# Fitting a nanobody to an Xcc1710-like domain

An arginine projects from a helix of the target, an Xcc1710-like domain-containing protein from a Gammaproteobacteria bacterium. It offers a charged tip for hydrogen bonds and a hydrocarbon stem for packing. The structures and outcomes described here all come from computation, and no affinity has been measured.

Target sequence: MKFTLESSSRVNLIRAYSAAEVRVGEQSVRRSCIVTADALITDWEPLSFAEFSAAHLEPLLALQPELVLLGTGPTQRFPSAALRSAFTARGVGLEAMDLGAACRTFNILVQEERRVAAALFFI

Starting nanobody: EVQLVESGGGLVQAGGSLRLFCAASGFTSGSDIDAWLRQAPGKRREWVALITNTDFKFYAKSVKDRFTISRDNAKNTVSLQMNSLKPEDTAIYFCAKFYEENNEFGESWGQGTQVTVSS

A model of the two together, with the target as the first chain:
Amino acid sequence: MKFTLESSSRVNLIRAYSAAEVRVGEQSVRRSCIVTADALITDWEPLSFAEFSAAHLEPLLALQPELVLLGTGPTQRFPSAALRSAFTARGVGLEAMDLGAACRTFNILVQEERRVAAALFFI
Amino acid sequence: EVQLVESGGGLVQAGGSLRLFCAASGFTSGSDIDAWLRQAPGKRREWVALITNTDFKFYAKSVKDRFTISRDNAKNTVSLQMNSLKPEDTAIYFCAKFYEENNEFGESWGQGTQVTVSS
């Protein structure tokens, strides 16, 4: 079977990533960001996973995702109980994983027309 | 060369159970994402389940609570336990592995195994 992860041009896909950069379509992003099928948010306030708190959730939750993939940098880190509770209260799934896994999982799910958001941190 | 081989397909009555296996060769362990997809006659291939390198599991809404994806790193296999099967689950089931190679995405696919659920 031939390589089939290639995209429709109608949705955002993460084309490449490194320790300091993700490329969403043709845009290069070098800071924390939120990616969905049709949105890329690069002015999101928390610059690192350590800064991420419940105060930062509205830009993410306003996109009405069913699932948030939380890319926590080079290794998996776990969100606080307060963060997890905020997602549960809104009926939104939350899954934390390393940045590379988050990028790969996002591309799979967004092409299946799931309402997924990737919240990506490098640090 | 990396290859994936599915097994465990067959004919089963509605309400029954079946377990699919996906054996991988040539892969290094690491940050791979493993998935099952399926394709019914005349329909698009659809995602069924995935398991991340951090052991988080995601399911299509139509199979949630009936199907379970698992990984056995010692045997280099991924399995899909399918319970409470319905005729609508009839499809060719494919396993897939998604990985990073040279800062780009790579993927490998199996050839598929037929699952037929009789009413």

Numbering runs sequentially along each chain, without an antibody scheme, and the arginine is target R104. Initially, the binder's CDR1 loop meets this helix, CDR2 reaches target E95 and M97, CDR3 lies against target Y17, and the framework covers target L109 and E112. Each mutant is made from, and compared with, the best design so far, called the baseline.

## The loops around the target helix

What happens with T54→L in the binder's CDR2?

Result: The mutant ranks lower and is set aside. Binder T54 rests against target Q76 and M97. Leucine is larger and lacks the hydroxyl, so it may fit this partly polar spot poorly, but the mutant cannot be placed reliably enough to tell.

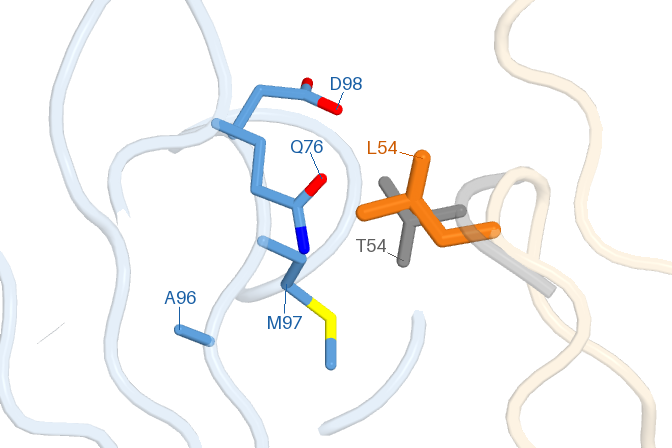
Binder T54→L beside target Q76, M97 and D98, with the old side chain gray, the new one orange and target residues blue. In every panel, a dashed line is a polar contact in that particular model; only those that persist from model to model count as bonds in the text.

How does I33→D in CDR1 fare alongside F98→Y and F105→L in CDR3?

Result: The combination is predicted to be damaging, so the baseline stays. Binder I33 and F98 both touch target I108, while binder F105 lies among target I14, Y17, C103 and R104. Adding a charge and a hydroxyl near nonpolar I108 may be costly, though the mutant's position is uncertain and no mutation is isolated.

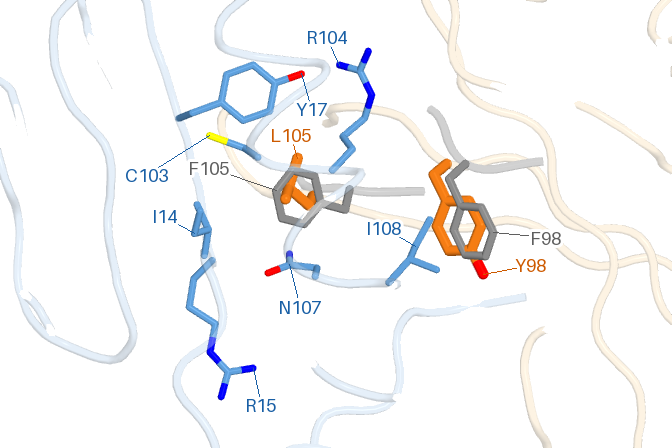
Binder F105→L and F98→Y with target I14, Y17, R104 and I108.

What does F56→W do in CDR2?

Result: The modelled interaction gets stronger, and W56 enters the baseline. Phenylalanine packs only against target E95. Tryptophan also reaches target L67 and L69 and hydrogen bonds to E95, so its broader ring and NH group plausibly suit this mixed surface. Elsewhere, binder F105 picks up target A16, and binder W109 leaves target M1.

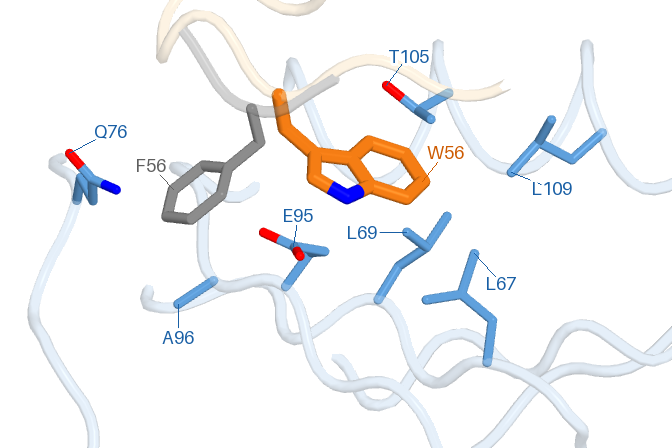
Binder F56→W with target L67, L69 and E95.

## CDR3, CDR1 and the target strand

What follows from F105→S in CDR3?

Result: This mutant ranks lower and is dropped. The binder's phenylalanine spans target I14 through Y17 on one side and C103 and R104 on the other. Serine is probably too small and polar to fill that space, although no dependable model of the complex confirms it.

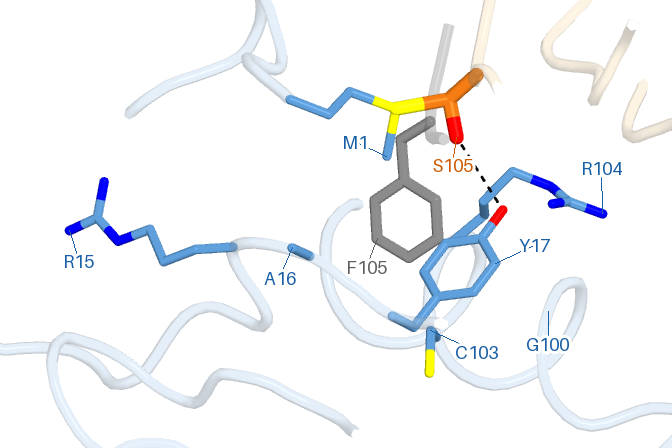
Binder F105→S with target R15, Y17, C103 and R104.

What if I33→T in CDR1 comes with E100→A and F105→L in CDR3?

Result: The trio is predicted to be advantageous and becomes the baseline. Binder T33 gives up target A101, keeps I108 and hydrogen bonds to R104. Binder A100 still touches target Y17, without glutamate's hydrogen bond. Binder L105 retains most of the ring's packing and forms a backbone-to-backbone hydrogen bond with target R15, as binder N103 now does with target Y17.

Smaller side chains may let CDR3 settle along the strand, but the mutations share the credit. Binder R44 also gains a salt bridge to target E113 and binder N53 a hydrogen bond to target R104, while binder S31, T52 and T54 shed contacts.

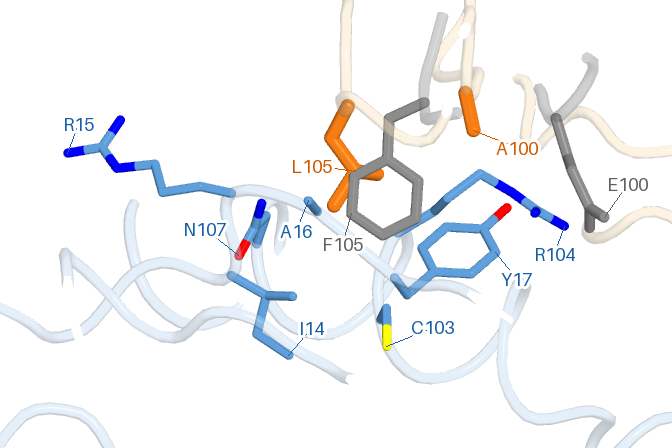
Binder F105→L and E100→A with target R15, A16, Y17 and R104.

How does the design respond to S31→Y in CDR1, with F98→Y and Y99→T in CDR3?

Result: It ranks far lower, and none is kept. In the baseline, binder S31 makes a backbone hydrogen bond to target R104, binder Y99 grazes that arginine, and binder F98 meets target I108. Crowding or a buried hydroxyl could be responsible, but without a trustworthy placement the cause stays open.

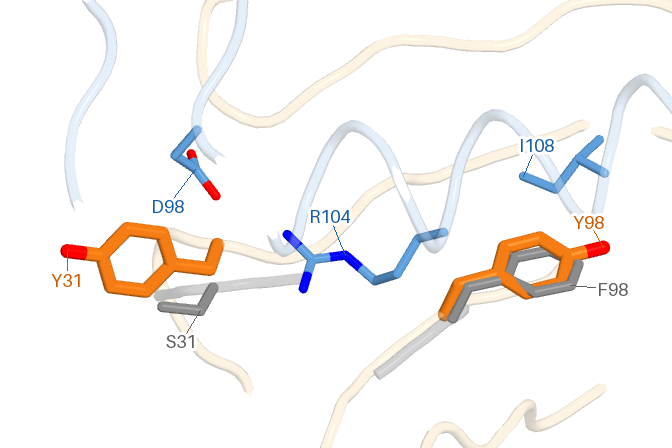
Binder F98→Y and S31→Y with target D98, R104 and I108.

Where does A100→Y, in CDR3, rank?

Result: It falls far below the baseline, so alanine stays. Tyrosine extends the packing from target Y17 to A16 and hydrogen bonds to the Y17 backbone, while binder F98 and W109 gain target L5. However, binder N103 loses its backbone pairing with target Y17. That pairing may be worth more than the added contacts.

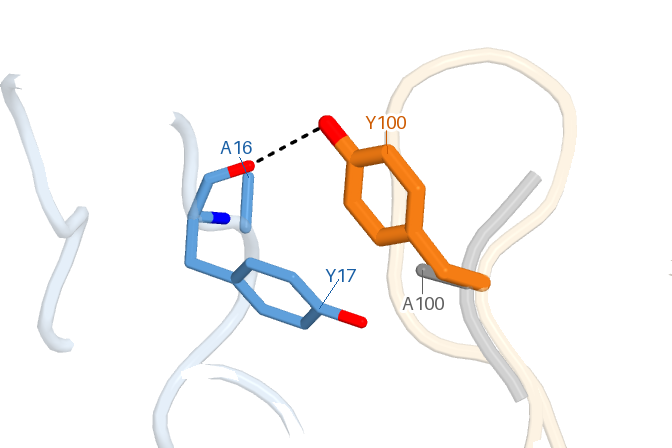
Binder A100→Y with target A16 and Y17.

What is the effect of L105→F, which restores the starting CDR3 residue?

Result: The modelled interaction gets much weaker, and leucine remains. Binder L105 packs along target I14 through Y17 and against R104, pairing its backbone with R15. The phenylalanine mutant has no reliable docking position. This reversal isolates leucine's value in the present baseline, perhaps because a rigid ring obstructs the loop's close approach.

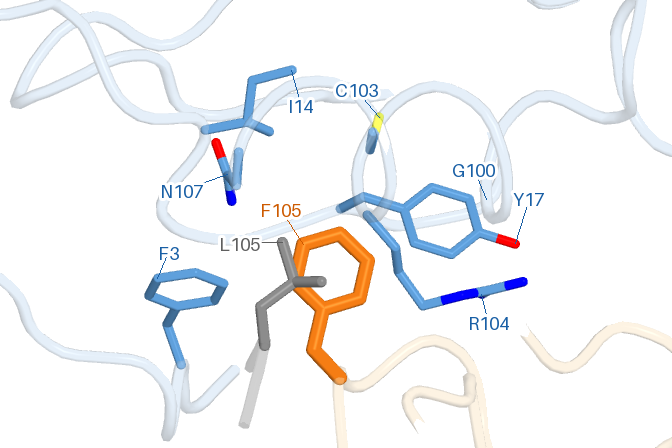
Binder L105→F with target I14, Y17, C103 and R104.

What comes of A35→G in CDR1?

Result: It is predicted to be severely damaging and is discarded. Binder A35 only brushes target I108. Glycine makes no lasting contact, and binder L50 loses target T105. These small differences hardly explain the outcome, though the methyl group may support the nanobody's own structure.

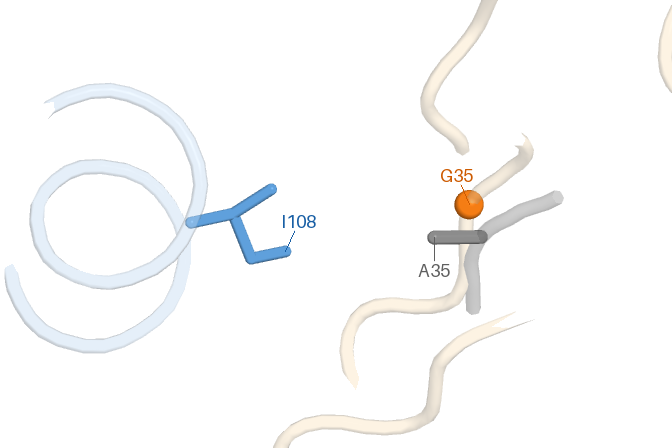
Binder A35→G with target I108.

How does N103→S in CDR3 compare?

Result: The mutation is predicted to be tolerated, ranking about level, and the baseline keeps N103. Both residues pair with the backbone of target Y17 through their own backbone, which probably explains why this side-chain swap matters little.

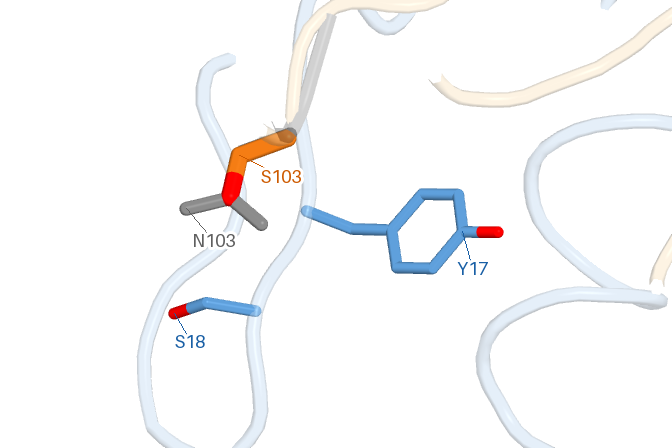
Binder N103→S with target Y17 and S18.

## The helix face and its charged neighbours

What happens when A35→I in CDR1 joins T52→W and W56→V in CDR2?

Result: The mutant ranks far lower and is abandoned. Binder A35 lightly touches target I108, and binder T52 skims target A101 and T105, so larger residues may collide with the helix. Valine probably cannot match binder W56's reach to target Q76 and E95. The complex is too uncertain to separate these possibilities.

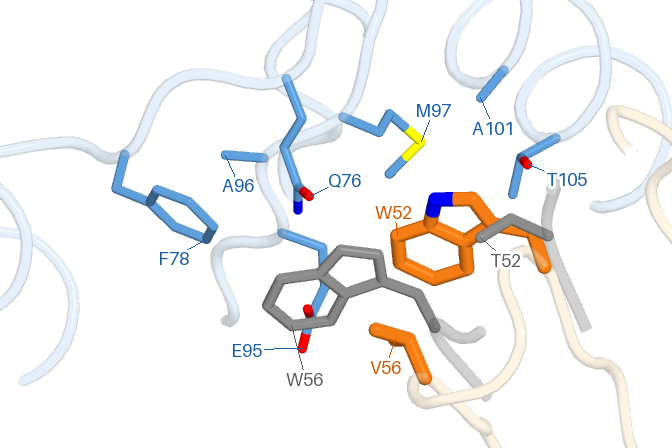
Binder T52→W and W56→V with target Q76, E95, A101 and T105.

What does D32→S do in CDR1?

Result: The modelled interaction gets much stronger, and S32 is carried forward. Both residues make only glancing contact with target R104, so direct contacts do not explain the gain. Binder T33 adds a hydrogen bond to target T105 and binder W109 packs against target F3, while binder L105 loses its packing with target R15. Removing the charge may let CDR1 sit differently.

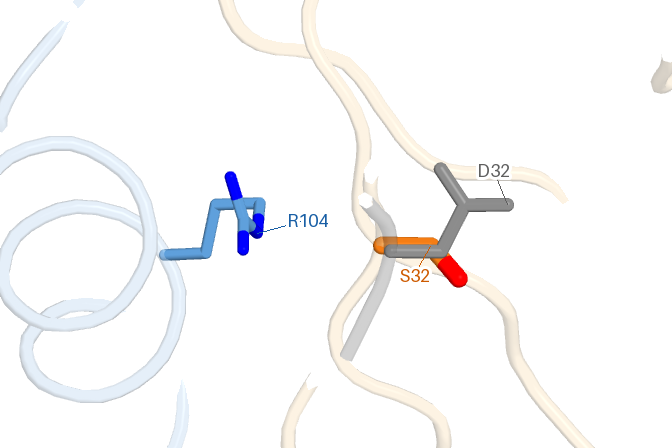
Binder D32→S with target R104.

How does N53→S in CDR2 fare with E104→R and L105→Y in CDR3?

Result: Together they are predicted to be highly damaging, and the baseline holds. Binder S53 preserves the hydrogen bonds to target D98 and R104. Binder E104, however, forms a salt bridge with target R23, and arginine there puts like charges together, a likely penalty. Binder Y105 keeps the backbone pairing but shifts its packing from target Y17, C103 and R104 to L5, R15 and N107. Binder T33 also loses its bond to target R104.

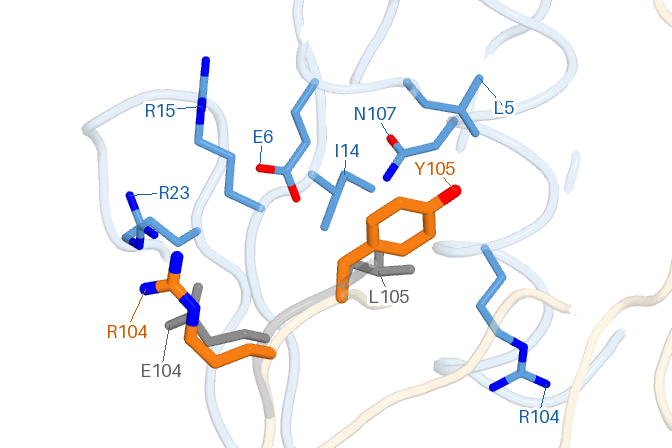
Binder L105→Y and E104→R with target L5, R15, R23 and N107.

What about T33→M in CDR1?

Result: The ranking drops sharply, so threonine stays. Binder T33 hydrogen bonds to target R104 and T105 while touching I108. Methionine has no hydroxyl and may be too long for the space, although its actual placement is unresolved.

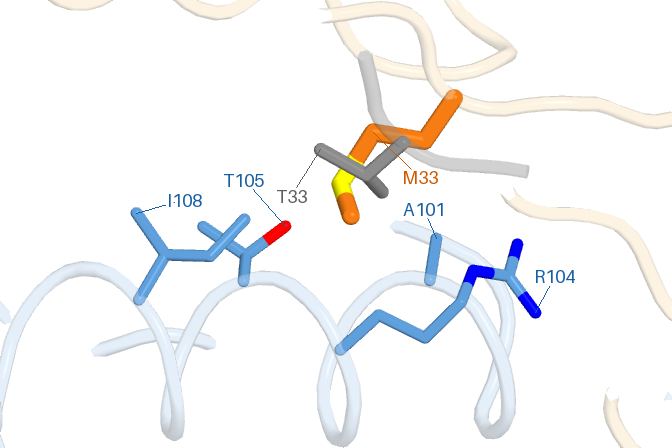
Binder T33→M with target A101, R104, T105 and I108.

Where do N53→D and W56→F in CDR2, plus F98→Y in CDR3, leave the design?

Result: It ranks lower, and the baseline is unchanged. Binder N53 hydrogen bonds to both target D98 and R104, whereas aspartate forms a salt bridge with R104 but brings a negative charge close to D98. Binder F56 still touches target E95 but loses the hydrogen bond and the packing with L69 and M97, consistent with the earlier preference for tryptophan. Binder Y98 keeps target I108, and binder T33 loses its bond to target T105.

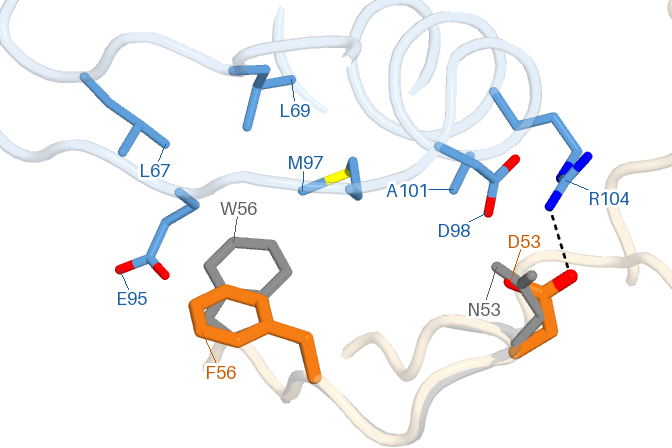
Binder W56→F and N53→D with target L69, E95, D98 and R104.

What is the combined effect of S32→N in CDR1, L50→R in CDR2 and Y99→F in CDR3?

Result: The modelled interaction gets far weaker, and the mutant is not kept. Binder positions 32 and 99 still just graze target R104. Binder R50 gains a salt bridge to target E95 and retains T105 and L109, but loses leucine's contact with I108. Binder T33 lets go of target T105 and I108, and binder N53 of target D98, although binder T52 and W56 gain contacts. A long, charged side chain may unsettle the helix packing, but its effect is not isolated.

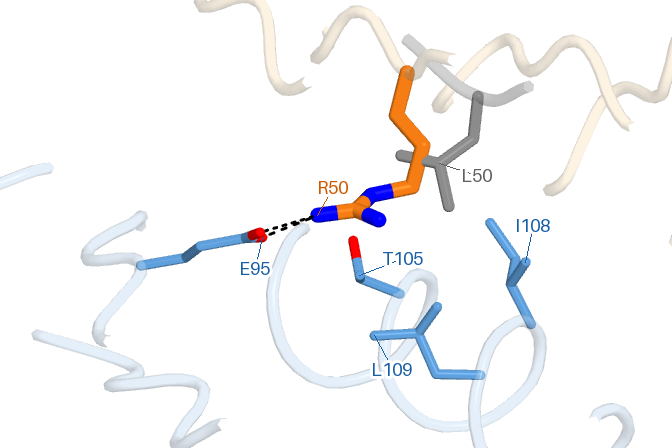
Binder L50→R with target E95, T105, I108 and L109.

## The whole interface

The best design carries D32→S, I33→T, F56→W, E100→A and F105→L. It ranks far higher than the start, and its interface is predicted with confidence.

Final nanobody: EVQLVESGGGLVQAGGSLRLFCAASGFTSGSSTDAWLRQAPGKRREWVALITNTDWKFYAKSVKDRFTISRDNAKNTVSLQMNSLKPEDTAIYFCAKFYAENNELGESWGQGTQVTVSS

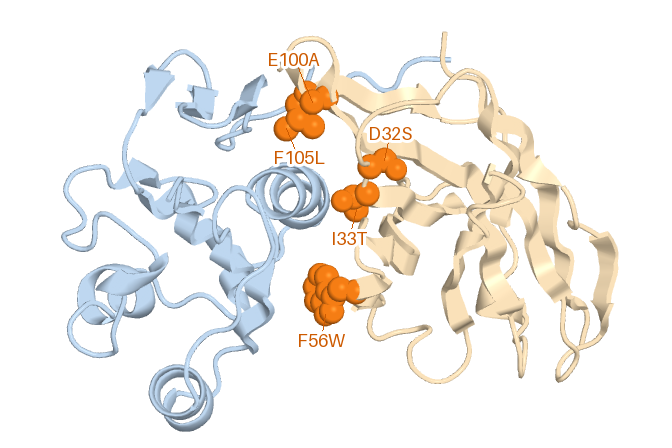
The final complex, with the target pale blue, the binder pale orange and side chains that differ from the start as orange spheres.

Against the target helix, the predictions favor nonpolar cover for I108 and L109, supplied by binder W47, L50, F58 and F98. Beside it they favor compact, neutral polar residues: binder T33 bonding to target R104 and T105, binder N53 bridging target D98 and R104, and serine at binder position 32. Tryptophan at binder position 56 suits the mixed surface around target E95.

Along the target strand, they favor backbone pairing with R15 and Y17, accompanied by a small alanine at binder position 100 and leucine at 105, with binder E104 facing target R23. They argue against tyrosine at binder position 100, phenylalanine at 105 once the loop is paired, methionine at 33 and glycine at 35. Like charges near target R23 or D98 and tyrosine at binder position 98 also look worth avoiding, though that evidence comes only from combined mutations.